The starting design is a nanobody that sits against a mostly helical surface of TetR, a transcriptional regulatory protein from Actinomycetes.

Target sequence: MAVGGPGTDSSIPYAPPSPRPLRADARRNRDQILAAALETFAREGHSVSLDEIARRAGVGPGTVHRHFPTKEALFEAVVITRIQRLTEKARSLTAMPDPAAALFDFLFDVLDEGAVKKDLVDALIGAGVDVGEVTGAATRGLDEVLGVLLSRAQEAGIRQDVTVTELMAVMASTLIATRRSGHDPGLSRRVLRIFCDGLRAG

Starting design: QVQLQESGGGLVQAGGSLRLSCAASGSIYRIYAMGWYRQAPGKQREFVAISLAGSTDYAGSVKGRFTISRDNAKNTVYLQMNSLEPEDTAVYYCNVDNFWFEYWGQGTQVTVSA

In silico complex, binder last:
């Protein structure tokens, strides 16, 4: 069974002379499904069917159901993927020449992410998924890298008396207050900017 | 999986007091906020009180009468409700937030008779 596709990878993995493992094609299809799901859920909410996600990803419905037997399995993967992308972004920021700006840029990315995915997480919790358990390793990884960003920023002059826990508490407080005020994204961004200015002044 | 168990609701006469508690159990890595919301019949759920990073905040309608407190070692939040009024009648929901995820209890009924 031969299949076409970009590069050496299509619906059949790697193009060596012998039978090829399907792992690379499977990862590509899984990533395509996840990308389509991320885009769709941000735009239309999470009521869209797995079959429609498959259509938007350019894969067959059987492929989607093989990777994600239920919508909940897809939702879990989407949440984990978003956390992992934030963590990857944070790691790239640890190499930037302005550690304070790197920290602040990341805090804004975290704020934007928290604002976007609440309904998806609510749906998982309503379905009985232990979201804390399934995302715990990814969340710990993100906290760890935030610690590195904060430490580097403090070496560069950001106030020494702030912890990762306090940063996340302020971020949570900002989102909660914004939701109570009608979800004005401009308000939450302005509040965070004031907070970041305070981190410099210390 | 995270489970929230509320207790302490019930029927009380106006002017009376109740103490609600909510214990969070399960695989919680970190809890930044614990709080209380309520929903009266035919109304939308509304904010009551929150404990976040050692600070507290209250809805204006309960300020001075309700006190939130928290035992981090037990992952338990309390709501002491004094000087209760018939307008406080509602289902009270526990809320737990680790920034990434928000969890809700199933609610406990508080009924304040005139």
């Amino acid at each position: 069974m031969a299949v076409g596709g970009p590069g050496t990878d299509s619906s059949i993995p790697y193009a060596p002379p012998s039978p090829r493992p399907l792992r690379a094609d499977a990862r590509r299809n899984r990533d395509q499904i996840l990308a389509a799901a991320l885009e769709t859920f941000a735009r239309e909410g999470h009521s869209v069917s797995l079959d429609e996600i498959a259509r938007r990803a350019g894969v067959g419905p059987g492929t989607v159901h093989r990777h994600f037997p239920t919508k909940e399995a897809l939702f879990e993967a989407v949440v984990i993927t978003r956390i992992q992308r934030l963590t990857e972004k944070a790691r790239s920021l640890t190499a930037m020449p302005d550690p304070a700006a790197a920290l602040f840029d990341f805090l804004f990315d975290v704020l934007d992410e928290g604002a976007v995915k609440k309904d998806l997480v609510d749906a998982l919790i309503g379905a009985g998924v232990d979201v804390g358990e399934v995302t715990g390793a990814a969340t710990r990884g993100l906290d760890e890298v935030l610690g590195v960003l904060l430490s580097r920023a403090q070496e560069a002059g950001i106030r020494q008396d702030v912890t990762v826990t306090e940063l996340m508490a302020v971020m949570a407080s900002t989102l909660i207050a914004t939701r109570r005020s009608g979800h004005d994204p401009g308000l939450s961004r302005r509040v965070l900017r004031i907070f970041c200015d305070g981190l410099r002044a210390g | 999986q995270v489970q929230l168990q509320e207790s302490g609701g019930g029927l009380v006469q106006a002017g009376g007091s109740l103490r609600l508690s909510c214990a969070a159990s399960g695989s919680i890595y970190r809890i930044y906020a614990m709080g209380w919301y309520r929903q009266a019949p035919g109304k939308q759920r509304e904010f009551v009180a929150i404990s976040l990073a050692g600070s507290t905040d209250y809805a204006g309608s309960v300020k001075g009468r309700f006190t939130i407190s928290r035992d981090n070692a037990k992952n338990t939040v309390y709501l002491q409700m004094n000087s209760l009024e018939p307008e406080d009648t509602a289902v009270y929901y526990c809320n737990v937030d680790n920034f990434w995820f928000e969890y809700w209890g199933q609610g406990t009924q508080v009924t304040v008779s005139a």

Numbering runs sequentially along each chain, not by an antibody scheme. The binder's CDR3 loop sets F99, W100 and F101 against largely hydrophobic target residues. In CDR1, R30 forms a salt bridge with target D143, and in CDR2, D57 forms one with target R180. Every structure and binding effect here is computed, not measured.

Each design is made from the best design so far and compared with it. Edited residues are the binder's, and the residues they touch are the target's.

## W100L

W100 in CDR3 lies against target L86, V110, T139, L142 and M168. Does W100L give the binder better predicted affinity? No, poorer, so W100 stays. The variant has no reliable pose. Leucine is hydrophobic too, but probably too small to span this patch.

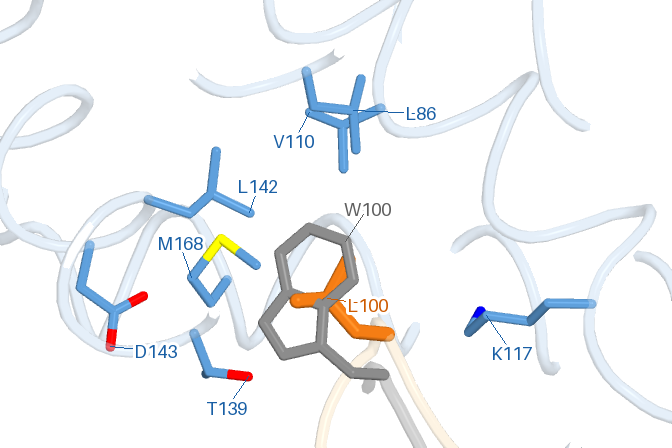
W100L near target L86, V110 and L142, with the old side chain gray, the new one orange and target residues blue. Dashes in these pictures mark polar contacts in a single prediction; the text counts only contacts that most of the models share.

## F101H

Next along CDR3, F101 touches target V79, V121, V131 and T135. Would F101H be a step backward? No, it is a predicted step forward, and is kept. H101 retains V131 and T135 and adds a hydrogen bond to T135, which may explain the gain. Elsewhere, binder Y29 reaches D143, while binder E102 loses its salt bridge with K118.

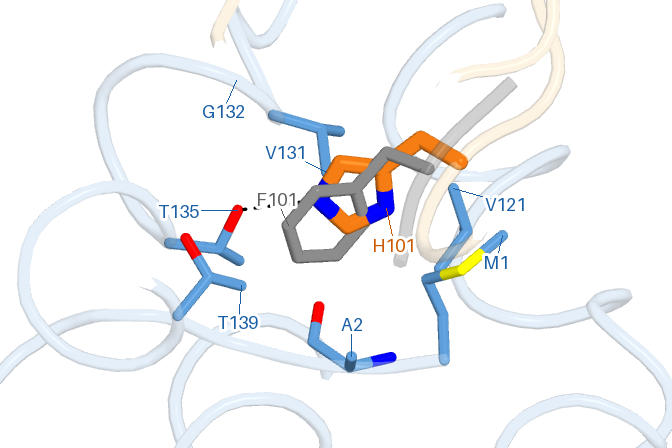
F101H beside target V121, V131 and T135.

## R30S, A53N, F99E and H101N

R30 pairs with target D143, A53 in CDR2 grazes S173, F99 sits in a pocket lined by V110, M171 and L175, and H101 bonds to T135. Is binding diminished with R30S, A53N, F99E and H101N together? Yes, predicted binding falls sharply, and all are dropped. No dependable pose emerges. A charge in the hydrophobic pocket is a plausible cause, but this design cannot separate the edits.

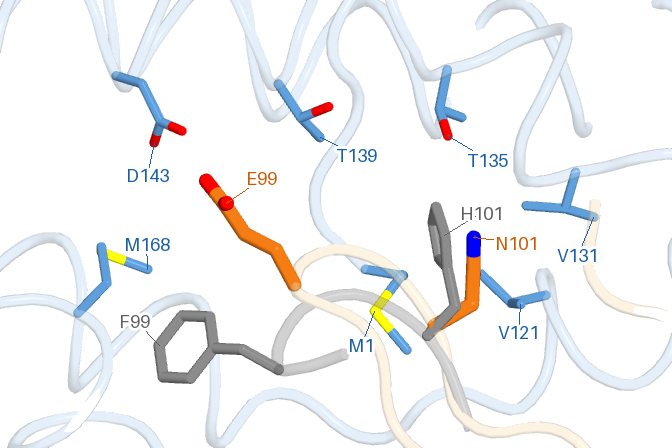
F99E and H101N with target V131, T135 and M168.

## I50W

I50 in CDR2 rests on target I176. Does I50W render the binder less effective? Yes, far less effective in the prediction, so I50 stays. The variant cannot be placed with confidence; the bulky indole probably lacks room against this helix.

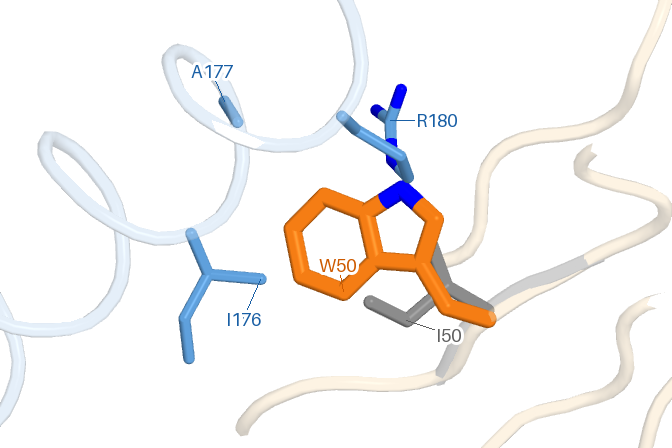
I50W near target I176, A177 and R180.

## L52V, D57E, H101F and Y103H

In CDR2, L52 touches target S173 and I176, and D57 pairs with R180. In CDR3, H101 bonds to T135 and Y103 leans on I125. Do L52V, D57E, H101F and Y103H give better affinity? Yes, predicted affinity improves, and all four carry forward.

V52 keeps S173, E57 keeps the salt bridge, F101 meets V121, V131 and G132, and H103 only brushes I125 and V131. These contacts do not explain the gain, and no single edit can take the credit, including the return to F101.

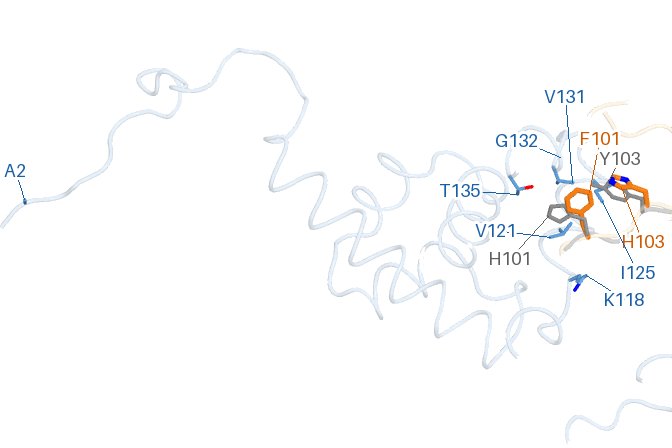
H101F and Y103H among target V121, I125 and V131.

## F101W

The restored F101 lies against target V121, V131 and G132. Would F101W be a step backward? No, modelled binding takes a step forward, and the edit is kept. W101 touches V131 and G132 but leaves V121. Histidine and tryptophan have each now beaten phenylalanine here, so a ring with some polarity may suit the site, though W101 shows no hydrogen bond in this design.

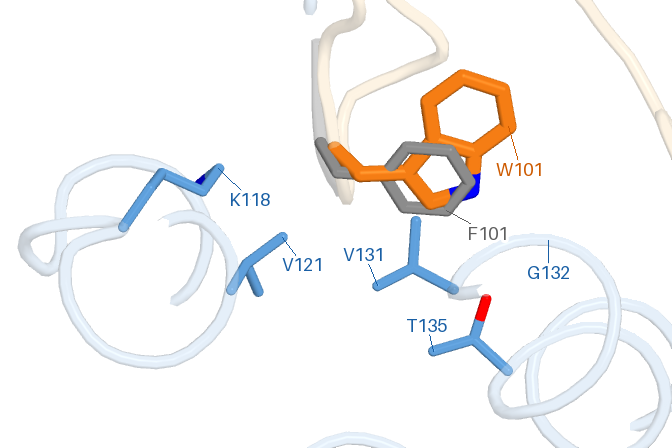
F101W beside target V121, V131 and G132.

## Y29L

Y29 in CDR1 lies along target T139 and R140 and hydrogen-bonds to D143. Is binding diminished in the Y29L variant? Yes, it is predicted to be greatly diminished, so Y29 stays. The pose becomes uncertain. Branched leucine probably cannot replace a flat ring lying against arginine.

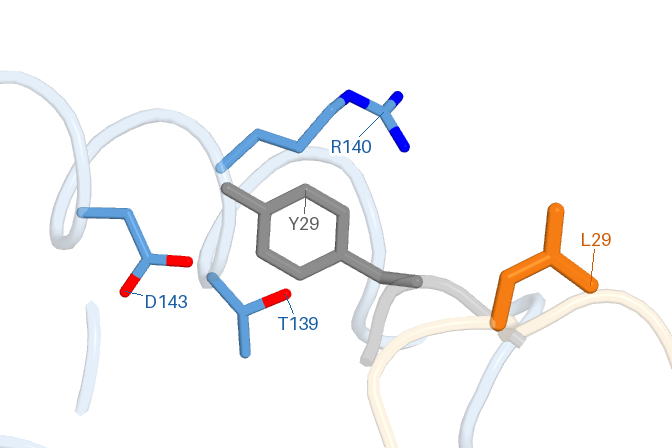
Y29L with target T139, R140 and D143.

## A53F

A53 in CDR2 now touches target A169. Does A53F make the binder less effective? No, it is predicted to be about equally effective, and the best design so far keeps alanine. F53 reaches T165 and E166 as well as A169, while binder W100 loses I83. There seems to be room for a ring, but little reward on this partly polar surface.

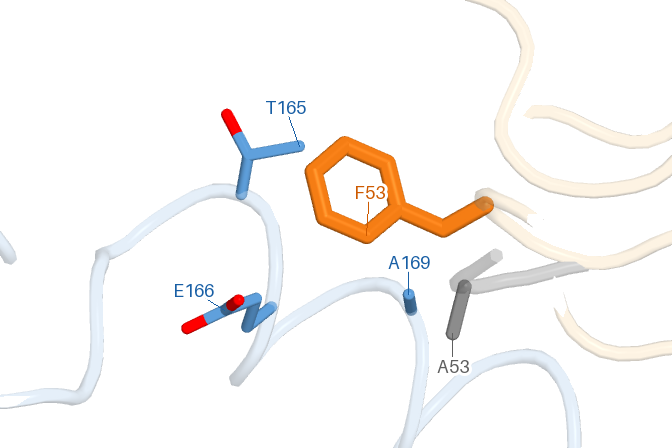
A53F near target T165, E166 and A169.

## F99E

F99 nestles among target V110, G114, M168, M171, A172 and L175. Does F99E alone give better affinity? No, predicted affinity is far poorer, and the edit is dropped. No trustworthy pose results. Burying a carboxylate means stripping away its water, and this nonpolar pocket likely offers nothing in return.

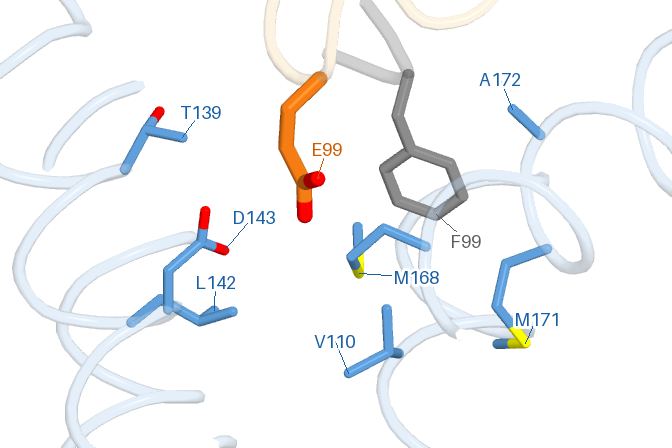
F99E with target V110, M168, M171 and A172.

## F99I

F99 spans that pocket from target V110 to L175. Would F99I, which keeps the position hydrophobic, be a step backward? Yes, computed binding worsens greatly, so F99 stays. Within the pocket, I99 reaches only A172 and L175. Its backbone bonds to K118 and binder W101 bonds to T135, but binder Y32 loses T165 and A169. The pocket appears to need size and shape as well as hydrophobicity.

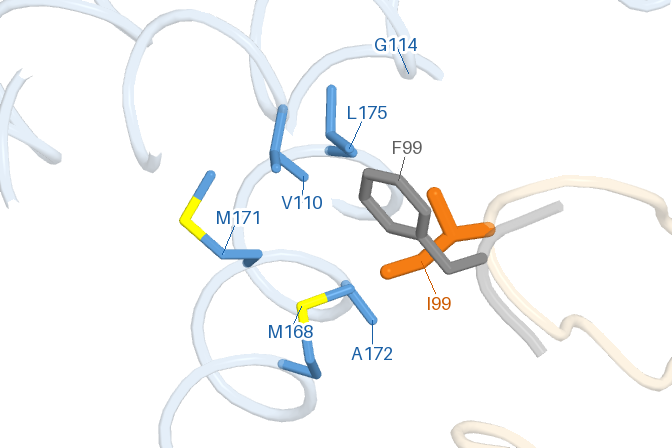
F99I among target V110, M171, A172 and L175.

## Y29T

Y29 covers target T139 and R140 and bonds to D143. Is binding diminished by Y29T, which also carries a hydroxyl? Yes, the predicted loss is large, and the edit is discarded. T29 merely skims R140, and binder R30 loses a hydrogen bond to T165. A hydroxyl on so short a side chain seems no substitute for the ring.

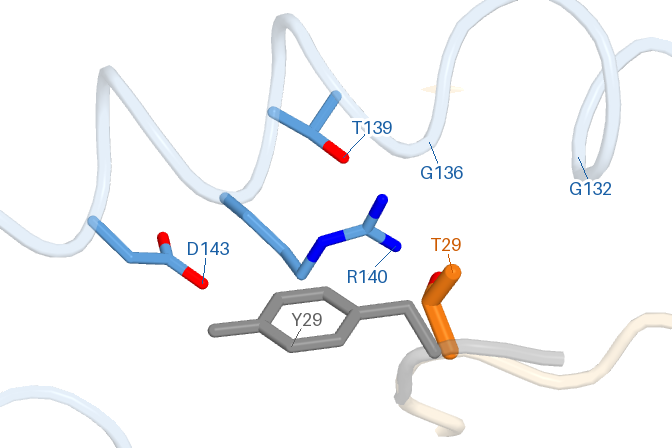
Y29T beside target T139, R140 and D143.

## W100F

W100 now contacts target I83, L86, E113, T139 and L142. Does W100F render the binder less effective? Yes, it is predicted to bind less well, so W100 stays. F100 keeps all those partners except E113, but binder Y29, R30 and Y32 each lose contact with parts of the target. The larger indole may both fill its site better and help seat CDR1.

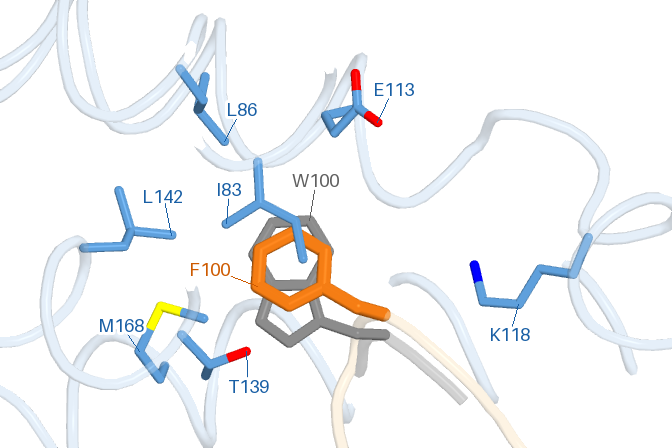
W100F among target I83, L86, E113 and L142.

## Y29F, A33G, D97G and F99N

In CDR1, Y29 bonds to target D143 and A33 grazes I176. In CDR3, D97 touches I176 and pairs with R179, and F99 fills its pocket. Do Y29F, A33G, D97G and F99N improve affinity? No, computed affinity is far poorer, and none is kept. The binder has no convincing placement. Losing the F99 ring and the D97 charge could both matter, though neither is isolated here.

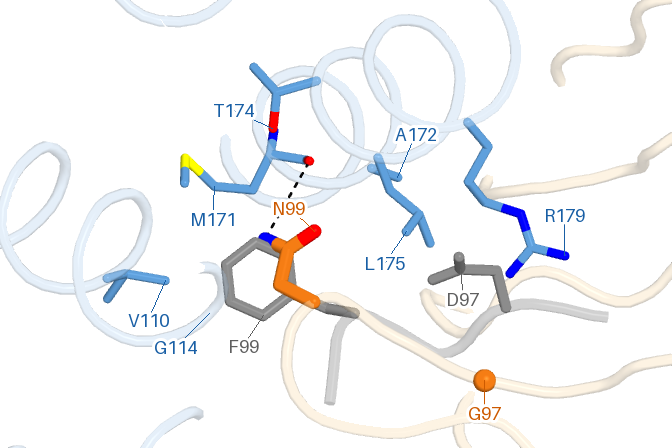
F99N and D97G near target V110, L175 and R179.

## Y29W

Y29 sets its ring against target T139 and R140 while bonding to D143. Would Y29W set the binder back? No, it is a predicted step forward, and carries on into the best design so far. W29 rests on R140 alone, and binder S27 gains contact with G132. The bond to D143 thus appears dispensable. A broad aromatic face against arginine, perhaps a cation–π interaction, would explain both this gain and the losses with leucine and threonine.

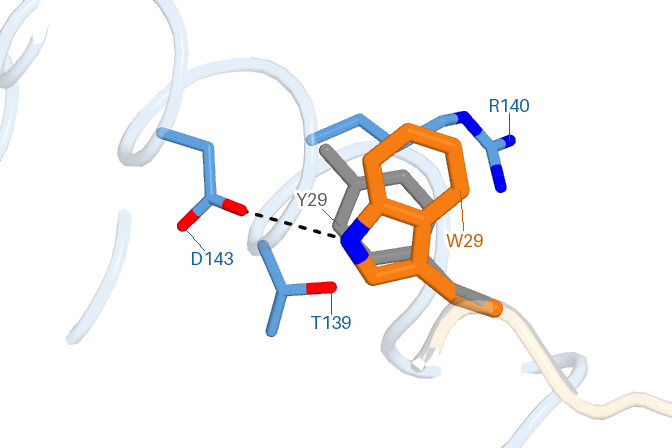
Y29W with target T139, R140 and D143.

## R30L

R30 makes a salt bridge with target D143 and a hydrogen bond to T165. Is binding diminished in the R30L variant? Yes, severely in the prediction, so R30 stays. No reliable pose is found, probably because leucine can supply neither polar interaction.

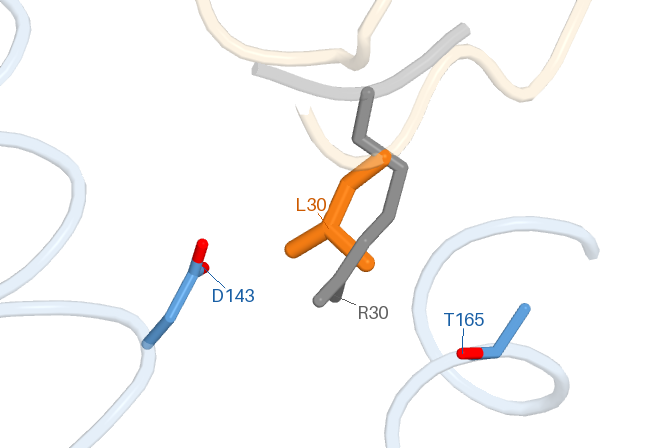
R30L near target D143 and T165.

## Y32P, D97N, F99Y and W101Y

Y32 in CDR1 lies along target T165, M168, A169 and A172. D97 pairs with R179, F99 occupies its pocket, and W101 touches V131. Do Y32P, D97N, F99Y and W101Y make the binder less effective? Yes, modelled binding is far weaker, and all are dropped. The pose is unresolved. Proline may distort CDR1, or the pocket may reject a hydroxyl, but the blame cannot be assigned.

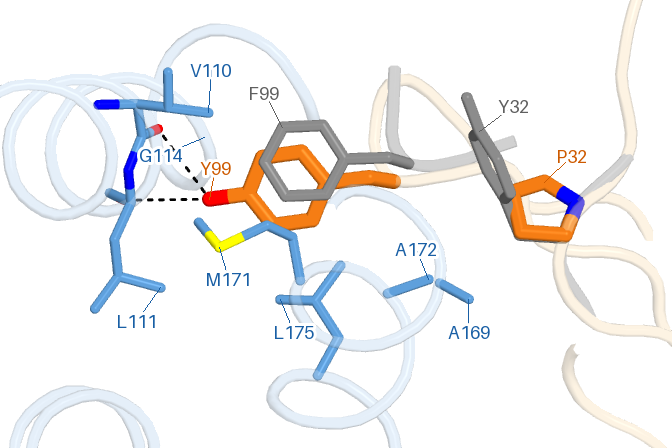
F99Y and Y32P with target V110, A169 and A172.

## Y32F, I50V, D97N and F99M

Y32 and F99 both touch target M168 and A172, I50 rests on I176, and D97 pairs with R179. Do Y32F, I50V, D97N and F99M give better affinity? No, predicted affinity is far poorer, and none carries forward. There is no dependable pose to inspect. Each edit is chemically modest, but together they remove a hydroxyl, a methyl group, a charge and a ring, and the costs may add up.

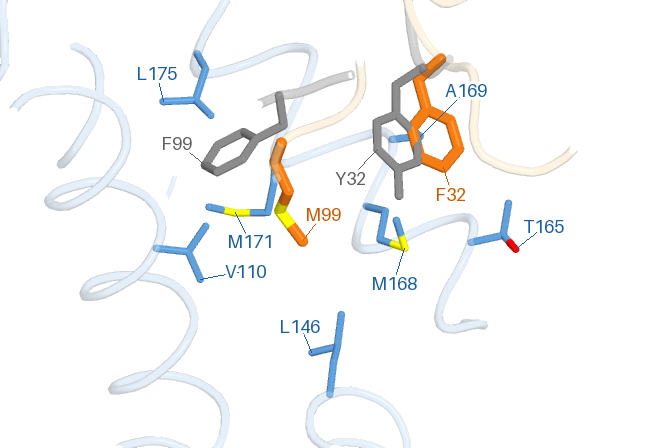
F99M and Y32F among target T165, M168 and M171.

## What this target wants

The best design overall carries Y29W, L52V, D57E, F101W and Y103H. It has a confidently modelled interface and is predicted to bind far better than the starting design.

Final design: QVQLQESGGGLVQAGGSLRLSCAASGSIWRIYAMGWYRQAPGKQREFVAISVAGSTEYAGSVKGRFTISRDNAKNTVYLQMNSLEPEDTAVYYCNVDNFWWEHWGQGTQVTVSA

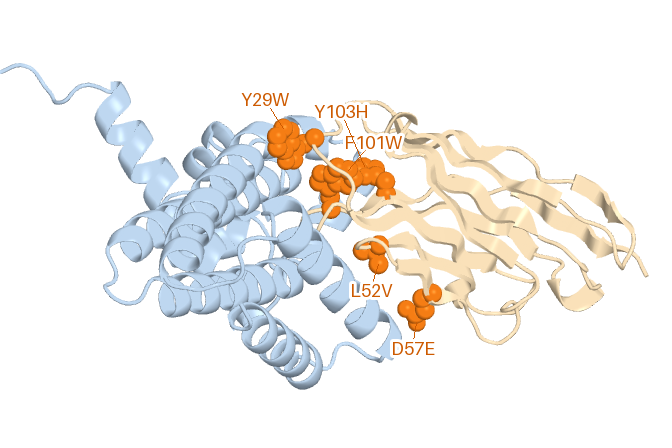
The whole final complex, with the target pale blue, the binder pale orange and side chains that differ from the start as orange spheres.

The predictions favor an aromatic core in CDR3: phenylalanine at 99 for the pocket around target V110, M171 and L175, and tryptophan at 100 against L86 and L142. They also favor tryptophan at binder position 29, facing target R140, and at the more tolerant 101, beside V131.

Around this core, they favor keeping binder R30 opposite D143 and a compact I50 against I176. The best design also lays Y32 along the target helix bearing A169, and pairs D97 with R179 and E57 with R180, though none of these is tested alone.

The edits to avoid, on these predictions, are a charged or smaller side chain at 99, a smaller one at 100, a nonaromatic one at 29, a nonpolar replacement for R30 and great bulk at 50. Extra contact alone, as with phenylalanine at 53, need not improve predicted binding.